# Binding a patch of helices and loops on phosphoglycolate phosphatase

A phenylalanine on a helix near the end of the target's chain marks this site, with a methionine, a leucine and a proline-bearing loop nearby. The target is phosphoglycolate phosphatase from Candidatus Nanopelagicus hibericus, and the binder is a 72-residue miniprotein. All structures and outcomes here are computed rather than measured, so real binding may differ.

Target sequence: MRQKRYAFHMQRAKNYKKIKIFWDIDGTLLQTHGAAAVPFANAVSKFAGQEVQIERKKLSGFTDYEIAQYLLKSINMETPFNEITQILNEYSLLLPSSLRESKTQVIGEIKKTLIMLHESPNIELAIGTGNCLNGALIKLSHVDLLQYFDKNNLFYSTEKDWNRDLVIENAKNSLAEDQVGLVIGDSPRDILSAKNSDLFVMAAATGAHSSIELLDMKPDYLLENSWTSDDLFKGFEKILRN

Starting binder: MRRSSPELKRRVERYIRRVLPEDEREEYRRGIEEISRRSLARLLAVLERYQSDPEAILLAIRFFFLFSFRFE

A model of the two together, with the target as the first chain:
């Protein structure tokens, strides 16, 4: 009796035929090396009428809406999200020139990895990001990665989906019945949001957080700094064969 | 040009032998017997596109068959 129920449960858990991967952007697919923080701070400062500063690690994994709200709250401004949208529109106008003047680049073997994943019929590429839409589009276009993601597979922050849990819940709801969902990101927020939506998560130690910090959050797999496409494949094996 | 299913399998198998460790080859060979002719042709087109890059060939094969061994 116990053996039959265990075998049935294991067989049912292995009925997936496809994987949908929700990639974070900053610290996962690409590094801006602070080039996004400057126009972001400038847009907030312009709106606020005073200078604000961004501490990138403290805000790692938060959405653009959360970051803008936090910065304005730190100077005693309670700002509704529709006005934060205006700030993010200004940020988006400033962002392209800042990226062009920067060393913004793809992380490691990401370009080759996405190319080969995109060729597979069993893998669907998506974005799960704290960026607002325009920020995501500008960054991905700058490093020539946007072409690997269908426009309907971009999950980003909005006035309604202002935190990462909401963004990733929308990503979860996009899954077909025969798809397993996987988040790949570099922050504790990526791990927490994936777990809150019952998605698998691989943590990549390519952003602001150490391998030790990320492992304490108990991701399903850890991609070390300098991970390769082979390491990603091993992560798939561990997740899908367990 | 129309390629038969046995011809497609033989060509894919040549790539498997080139890039996969010997102890993995039989599992992937069984995998090619269980996929459609359309899927097999799609895989071969990718392998031929990247034929000068052994790492890309390996990744294409491994990602293509990611779910093929779940029936075991």

The binder's fourth helix lies across that phenylalanine, Phe233, and the target's Met116 and Leu240, while its third helix faces the target's Glu119. Each variant makes substitutions in the parent sequence, meaning the best binder so far.

## The third and fourth helices

How do Leu59Gln and Arg70Tyr change affinity for the target? They probably lower it sharply. Gln59 adds a hydrogen bond to target Ser229, but Tyr70 gives up arginine's bonds to the target backbone at Ala13, Lys14 and Leu240. The binder shifts, also losing polar links to target Lys112 and Glu119.

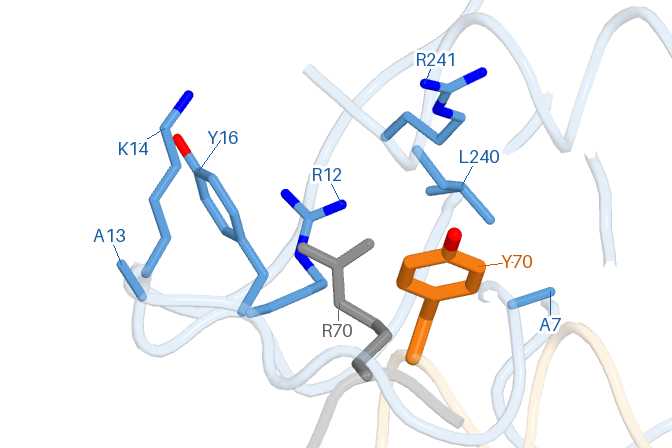
Arg70Tyr near target Ala13, Lys14 and Leu240, with the old side chain gray, the new one orange and target residues blue. Dashes in these pictures mark polar contacts in a single prediction; the text counts only contacts that most of the models share.

Do Arg42Gln and Leu66Gln weaken the interaction? Yes, severely: the prediction no longer places the binder reliably. In the parent, Arg42 touches target Pro121, and Leu66 sits against target Phe233, Phe236 and Leu240. A polar amide plausibly suits that oily patch poorly.

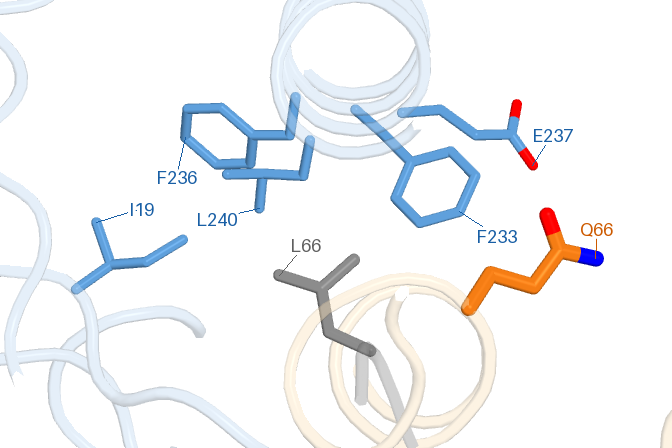
Leu66Gln beside target Phe233, Phe236 and Leu240.

Do Tyr50Phe and Leu59Thr leave binding intact? Yes, and they are predicted to improve it, so this becomes the parent sequence. Without its hydroxyl, Phe50 loses the hydrogen bond to target Glu119 and rests on Lys112, Ile115 and Met116, a surface that may suit a plain ring. Thr59 keeps leucine's contacts with target Met116 and Ser229. Binder Arg42 replaces Arg49 as Glu119's salt-bridge partner.

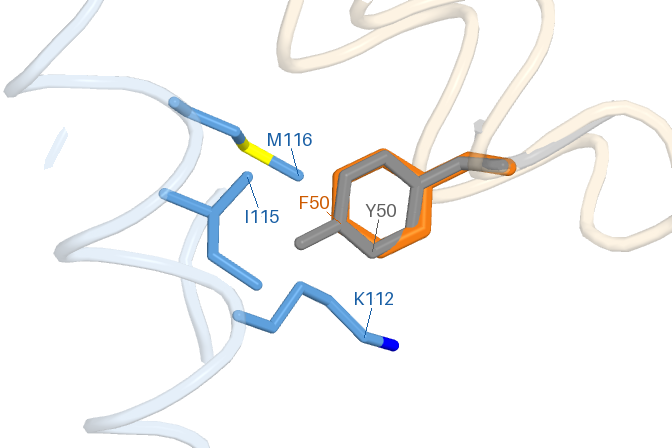
Tyr50Phe with target Lys112, Ile115 and Met116, the old binder laid onto the new pose.

Do Phe63Lys and Arg70Asp strengthen the binder's hold? No, predicted binding gets far weaker, with no dependable arrangement. Phe63 nestles among target Met116, Leu117, Phe233 and Phe236, where burying a charge is probably costly. Aspartate also cannot donate arginine's side-chain hydrogen bond to the target's Leu240 backbone.

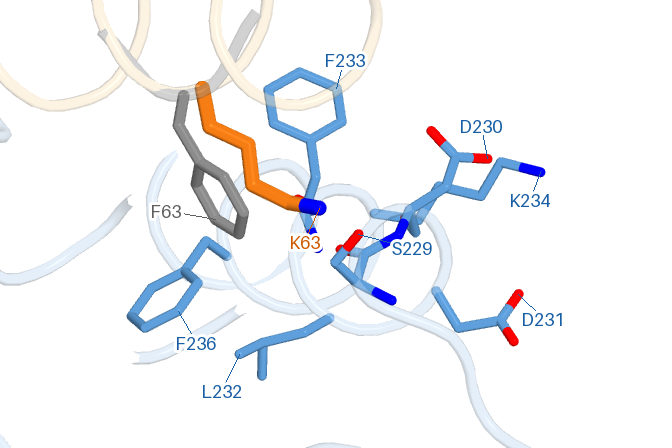
Phe63Lys near target Ser229, Phe233 and Phe236, the variant laid onto the parent's pose.

Would Val46Ala and Arg70Leu tighten or loosen the grip? Loosen it, by prediction. Ala46 still meets target Glu119, with less side chain to offer, and Leu70 exchanges the hydrogen bond to target Leu240 for nonpolar contact. Either change could be responsible.

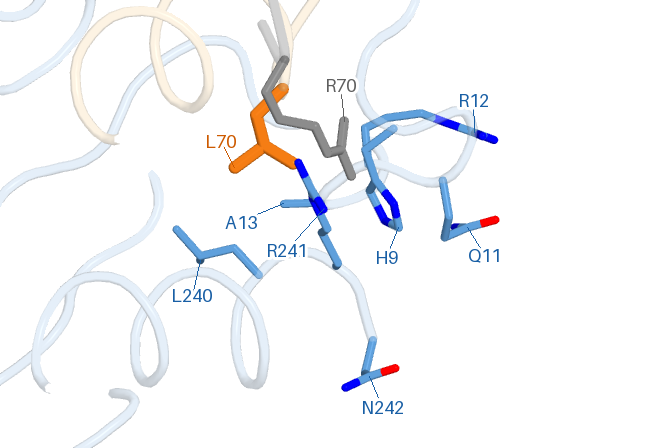
Arg70Leu among target Arg12, Ala13, Leu240 and Arg241.

## The target's Pro121 loop and Phe233 helix

How do Arg62Tyr and Phe64Glu change affinity? They probably lower it greatly, and the binder's position becomes uncertain. The parent lays Arg62 against target Phe233 and Phe64 over target Ser120 and Pro121. A carboxylate seems a poor replacement for a ring stacked on proline.

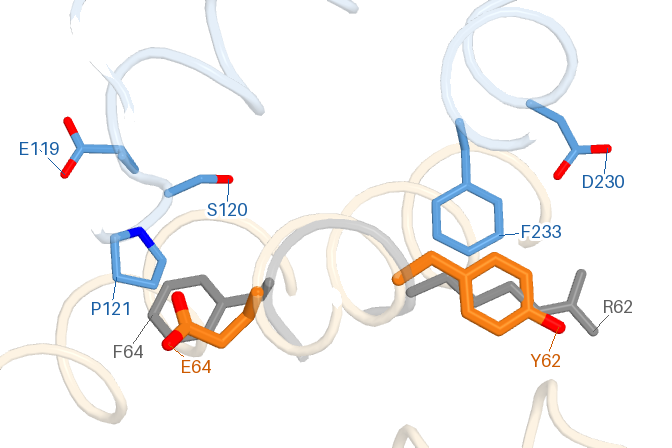
Arg62Tyr and Phe64Glu near target Pro121 and Phe233, the variant laid onto the parent's pose.

Do Arg62Phe, Ser68Ile and Arg70Ile weaken the interaction? Yes, by a wide margin in the model. Phe62 still meets target Phe233, but neither isoleucine finds a lasting partner, whereas Ser68 grazes target Pro121 and Asn122 and Arg70 bonds to target Leu240. The binder moves, taking its Leu66 off target Phe236.

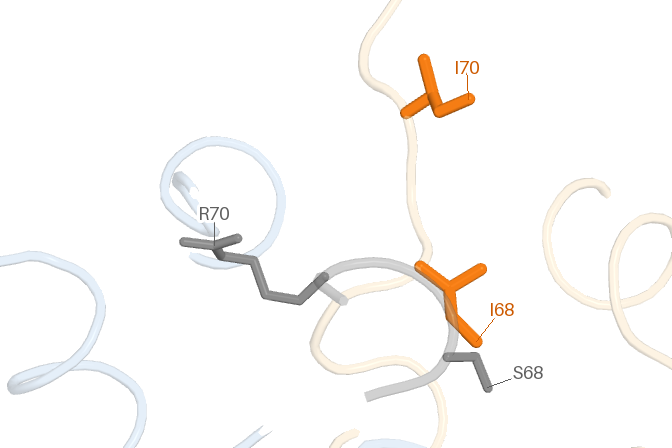
Arg70Ile and Ser68Ile, the old binder laid onto the new pose, with no target residue close enough to draw.

Do Ala60Met and Phe67His leave binding intact? No, they are expected to impair it badly. Met60 reaches beyond target Met116 to Phe233, and the binder shifts. His67 bonds to target Tyr16, abandoning phenylalanine's seat among Ile19, Ile123, Phe236 and Leu240 and its backbone bond to Asn122. Histidine may be too polar for that seat.

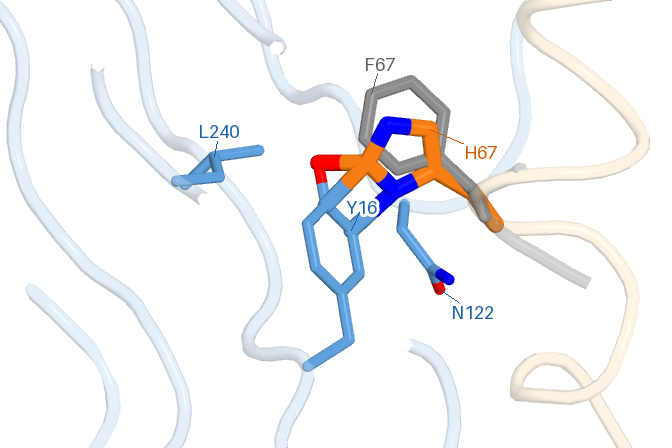
Phe67His with target Tyr16, Asn122 and Leu240, the old binder laid onto the new pose.

Do Phe64Tyr and Phe71Leu strengthen the hold? No, computed binding gets weaker. Tyr64 covers target Ser120 and Pro121 much as phenylalanine does, while Leu71 leaves target Lys17 and Leu240 for Met10. That points toward the lost ring at 71, without excluding the added hydroxyl.

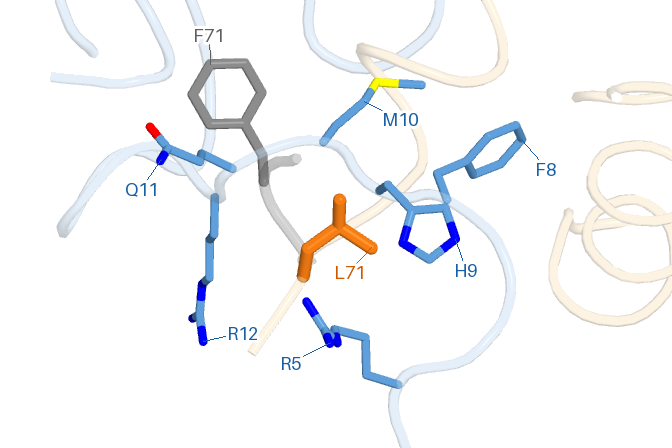
Phe71Leu near target Phe8, His9 and Met10, the old binder laid onto the new pose.

Would Phe50Met, Ser68Asn and Phe71Met tighten or loosen the grip? Loosen it drastically, says the prediction, which finds no convincing fit. Flexible chains replace two rings, one on target Ile115 and Met116 and one on Lys17 and Leu240, perhaps sacrificing broad packing. The serine only brushes the target.

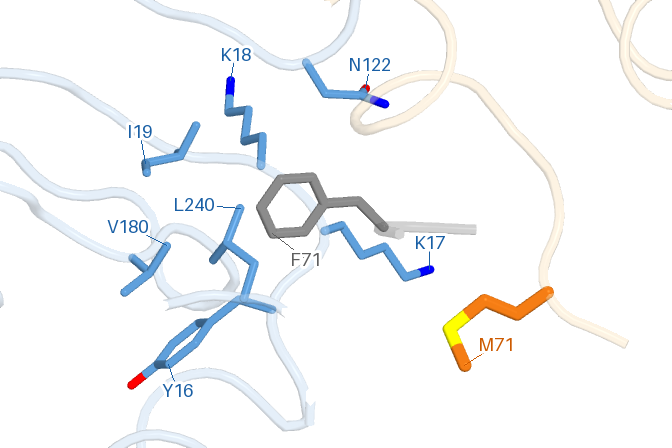
Phe71Met near target Tyr16, Lys17 and Leu240, the variant laid onto the parent's pose.

How do Ala60Val and Phe64Gln change affinity? They probably lower it a great deal. Val60 still touches target Met116, and Gln64 keeps target Pro121, loses Ser120 and gains a backbone bond to Asn122. These modest contact changes do not explain so large a drop.

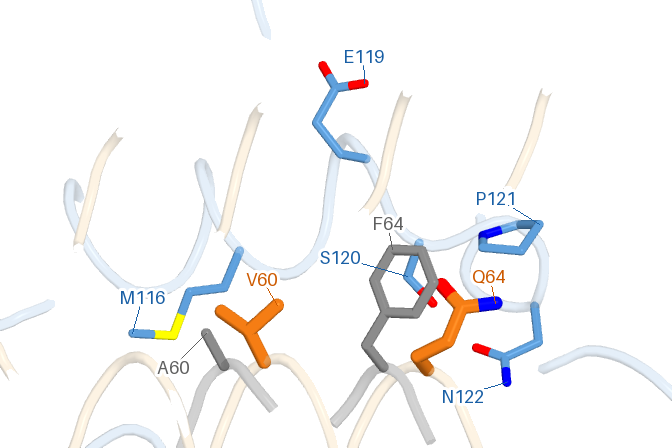
Phe64Gln and Ala60Val beside target Met116, Ser120, Pro121 and Asn122.

Do Phe64Thr and Leu66Phe weaken the interaction? Yes, the modelled interaction weakens. Phe66 extends leucine's reach from target Phe233 and Phe236 to Glu237 and Leu240, but short Thr64 lets go of the target's Pro121 loop. The binder shifts, and its Phe50 leaves target Met116.

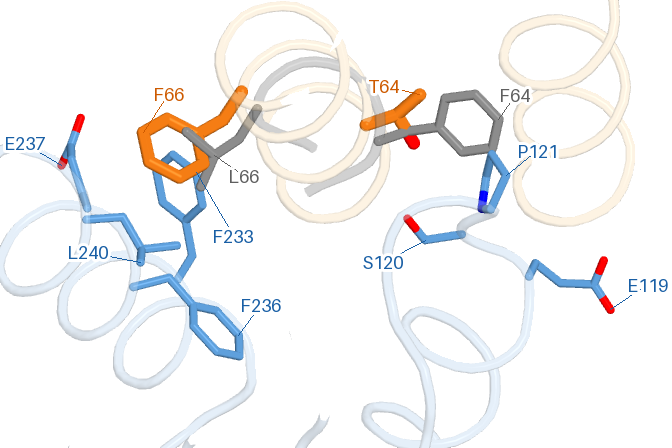
Leu66Phe and Phe64Thr with target Pro121, Phe233, Phe236 and Leu240.

Do Ala56Ser, Phe63Leu and Leu66Phe leave binding intact? Yes, and predicted binding improves, giving a new parent sequence. Ser56 turns a simple contact with target Lys112 into a hydrogen bond. Leu63 touches less than phenylalanine but keeps target Leu117 and Phe233, while Phe66 again spreads to Glu237 and Leu240. The credit cannot be divided, though Phe66's presence here suggests that Thr64 was the previous variant's problem.

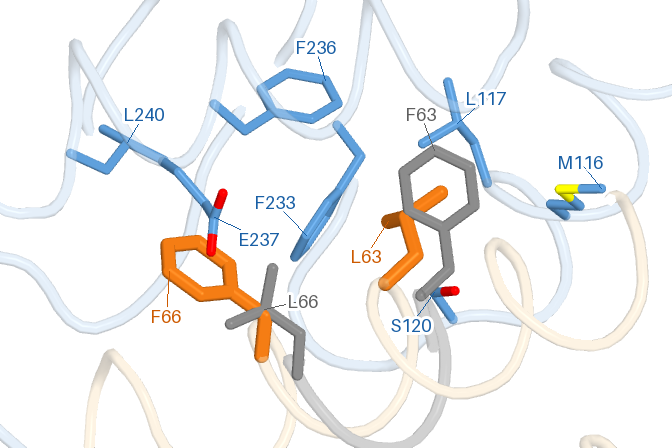
Phe63Leu and Leu66Phe against target Leu117, Phe233, Phe236 and Leu240.

## The flanks and the core

Do Glu27Ile and Glu34Asp strengthen the hold? No, predicted binding stays roughly where it is, and the parent stands. In the binder's second helix, position 27 trades target Ala7 and Phe8 for a glancing touch on Arg2. Neither acid at 34 has a steady partner, so this edge seems tolerant.

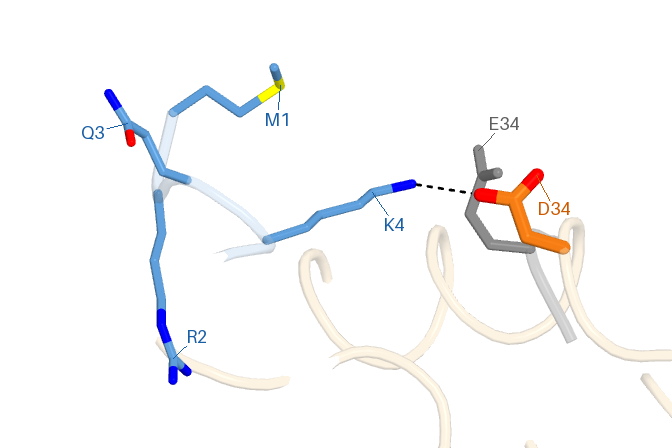
Glu34Asp near target Met1, Arg2, Gln3 and Lys4.

Would Glu27Arg, Arg30Tyr and Arg42Leu tighten or loosen the grip? Most likely loosen it, on the model's evidence. Arg27 drops target Ala7 and Phe8, and position 30 stays unengaged. Leu42 can make neither arginine's salt bridge to target Glu119 nor its hydrogen bond to the His118 backbone, the likeliest cost.

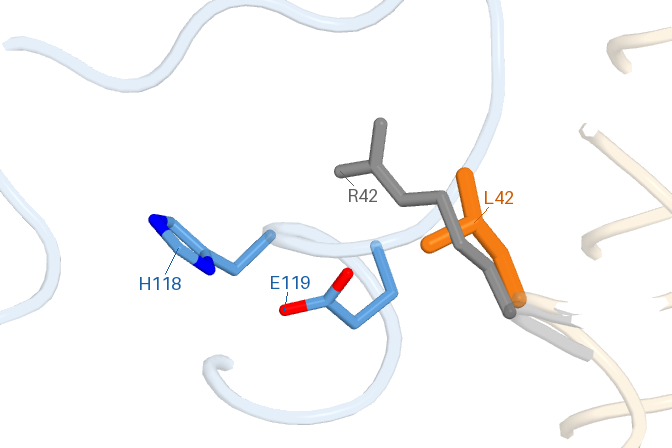
Arg42Leu beside target His118 and Glu119.

How do Arg42Leu and Phe66Leu change affinity? They probably lower it steeply. The same polar links vanish, and Leu66 exchanges target Glu237 for Ile19. The binder shifts, pulling its Phe67 away from target Asn122, Ile123 and Phe236. The larger drop hints that the ring at 66 helps seat this parent.

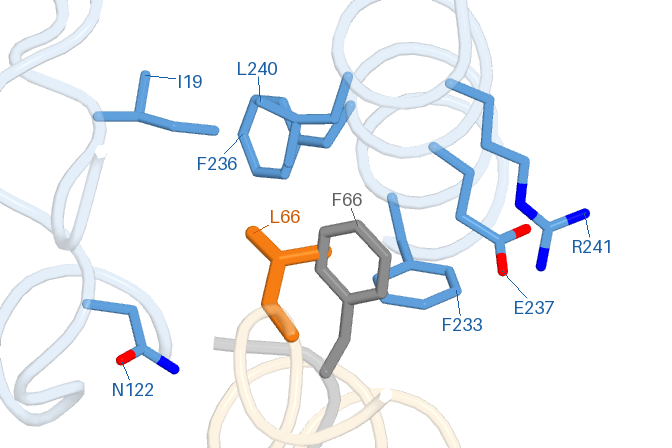
Phe66Leu among target Ile19, Phe233, Phe236 and Leu240.

Do Gly31Met, Val46Tyr and Thr59Ala weaken the interaction? Yes, heavily, with no trustworthy complex predicted. Tyrosine may be too bulky where valine meets target Glu119, and alanine offers less to target Met116 and Ser229. Gly31 only skims target Phe8, so methionine's effect is unclear.

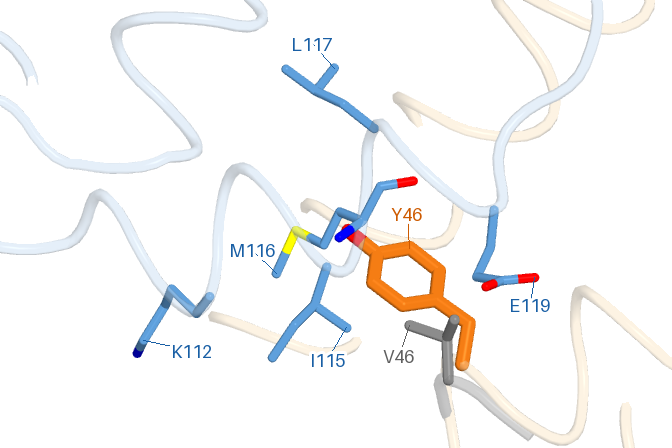
Val46Tyr near target Ile115, Met116 and Glu119, the variant laid onto the parent's pose.

Do Phe67Met and Arg70Ile leave binding intact? Yes, they are predicted to improve it, and both are kept. Met67 gives up target Ile19 and Phe236 but retains Ile123, Leu240 and the backbone bond to Asn122, while binder Leu63 gains Phe236. Ile70 rests against target Leu240 instead of hydrogen bonding to it, and its backbone bond moves from target His9 to Ala13. The same isoleucine finds no partner in an earlier variant, so its value probably depends on its neighbours.

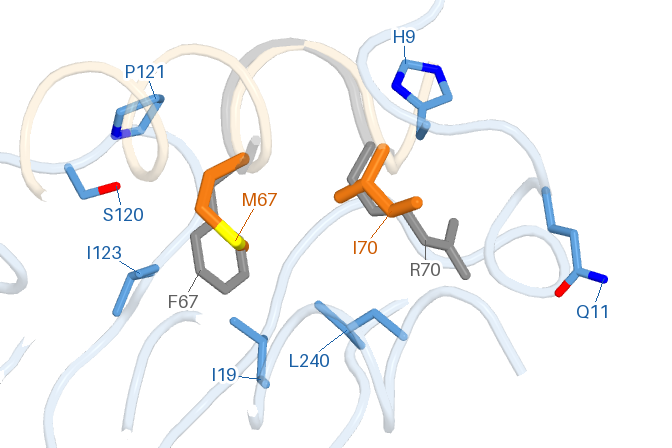
Phe67Met and Arg70Ile with target His9, Ile19, Ile123 and Leu240.

## The interface as a whole

The best design carries Tyr50Phe, Ala56Ser, Leu59Thr, Phe63Leu, Leu66Phe, Phe67Met and Arg70Ile. Its interface is modelled with confidence, and its predicted binding is far better than the starting binder's.

Final binder: MRRSSPELKRRVERYIRRVLPEDEREEYRRGIEEISRRSLARLLAVLERFQSDPESILTAIRLFFFMSFIFE

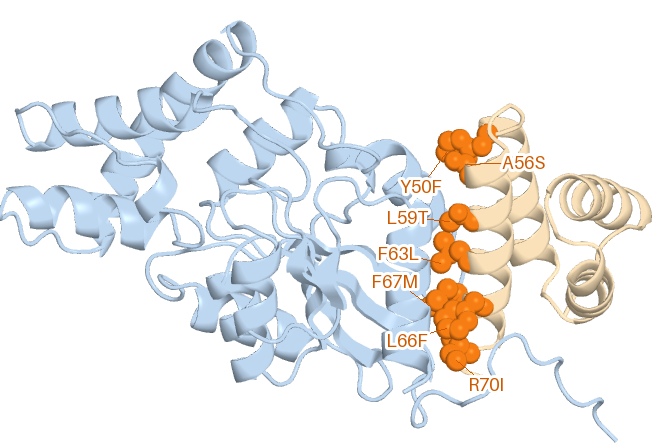
The final complex, with the target pale blue, the binder pale orange and side chains that differ from the start as orange spheres.

What does this target want? Since substitutions always come in groups, single-position preferences remain inferences. The predictions favor a nonpolar face on the fourth helix, with Leu63, Phe66 and Met67 covering target Leu117, Ile123, Phe233, Phe236 and Leu240. Around it they favor phenylalanine at binder positions 50, 64 and 71, against target Met116, Pro121 and Lys17 respectively, and compact side chains at 46, 59 and 60, specifically valine, threonine and alanine.

Polar groups fit at the rim, with binder Arg42 reaching target Glu119, and binder Asp53 and Ser56 meeting target Lys112. Position 70 can be arginine or, in the right company, isoleucine. The predictions argue against charged or polar side chains at 63, 64, 66 and 67, extra bulk at 46 or 60, aromatic replacements for Arg62, and giving up the arginine at 42.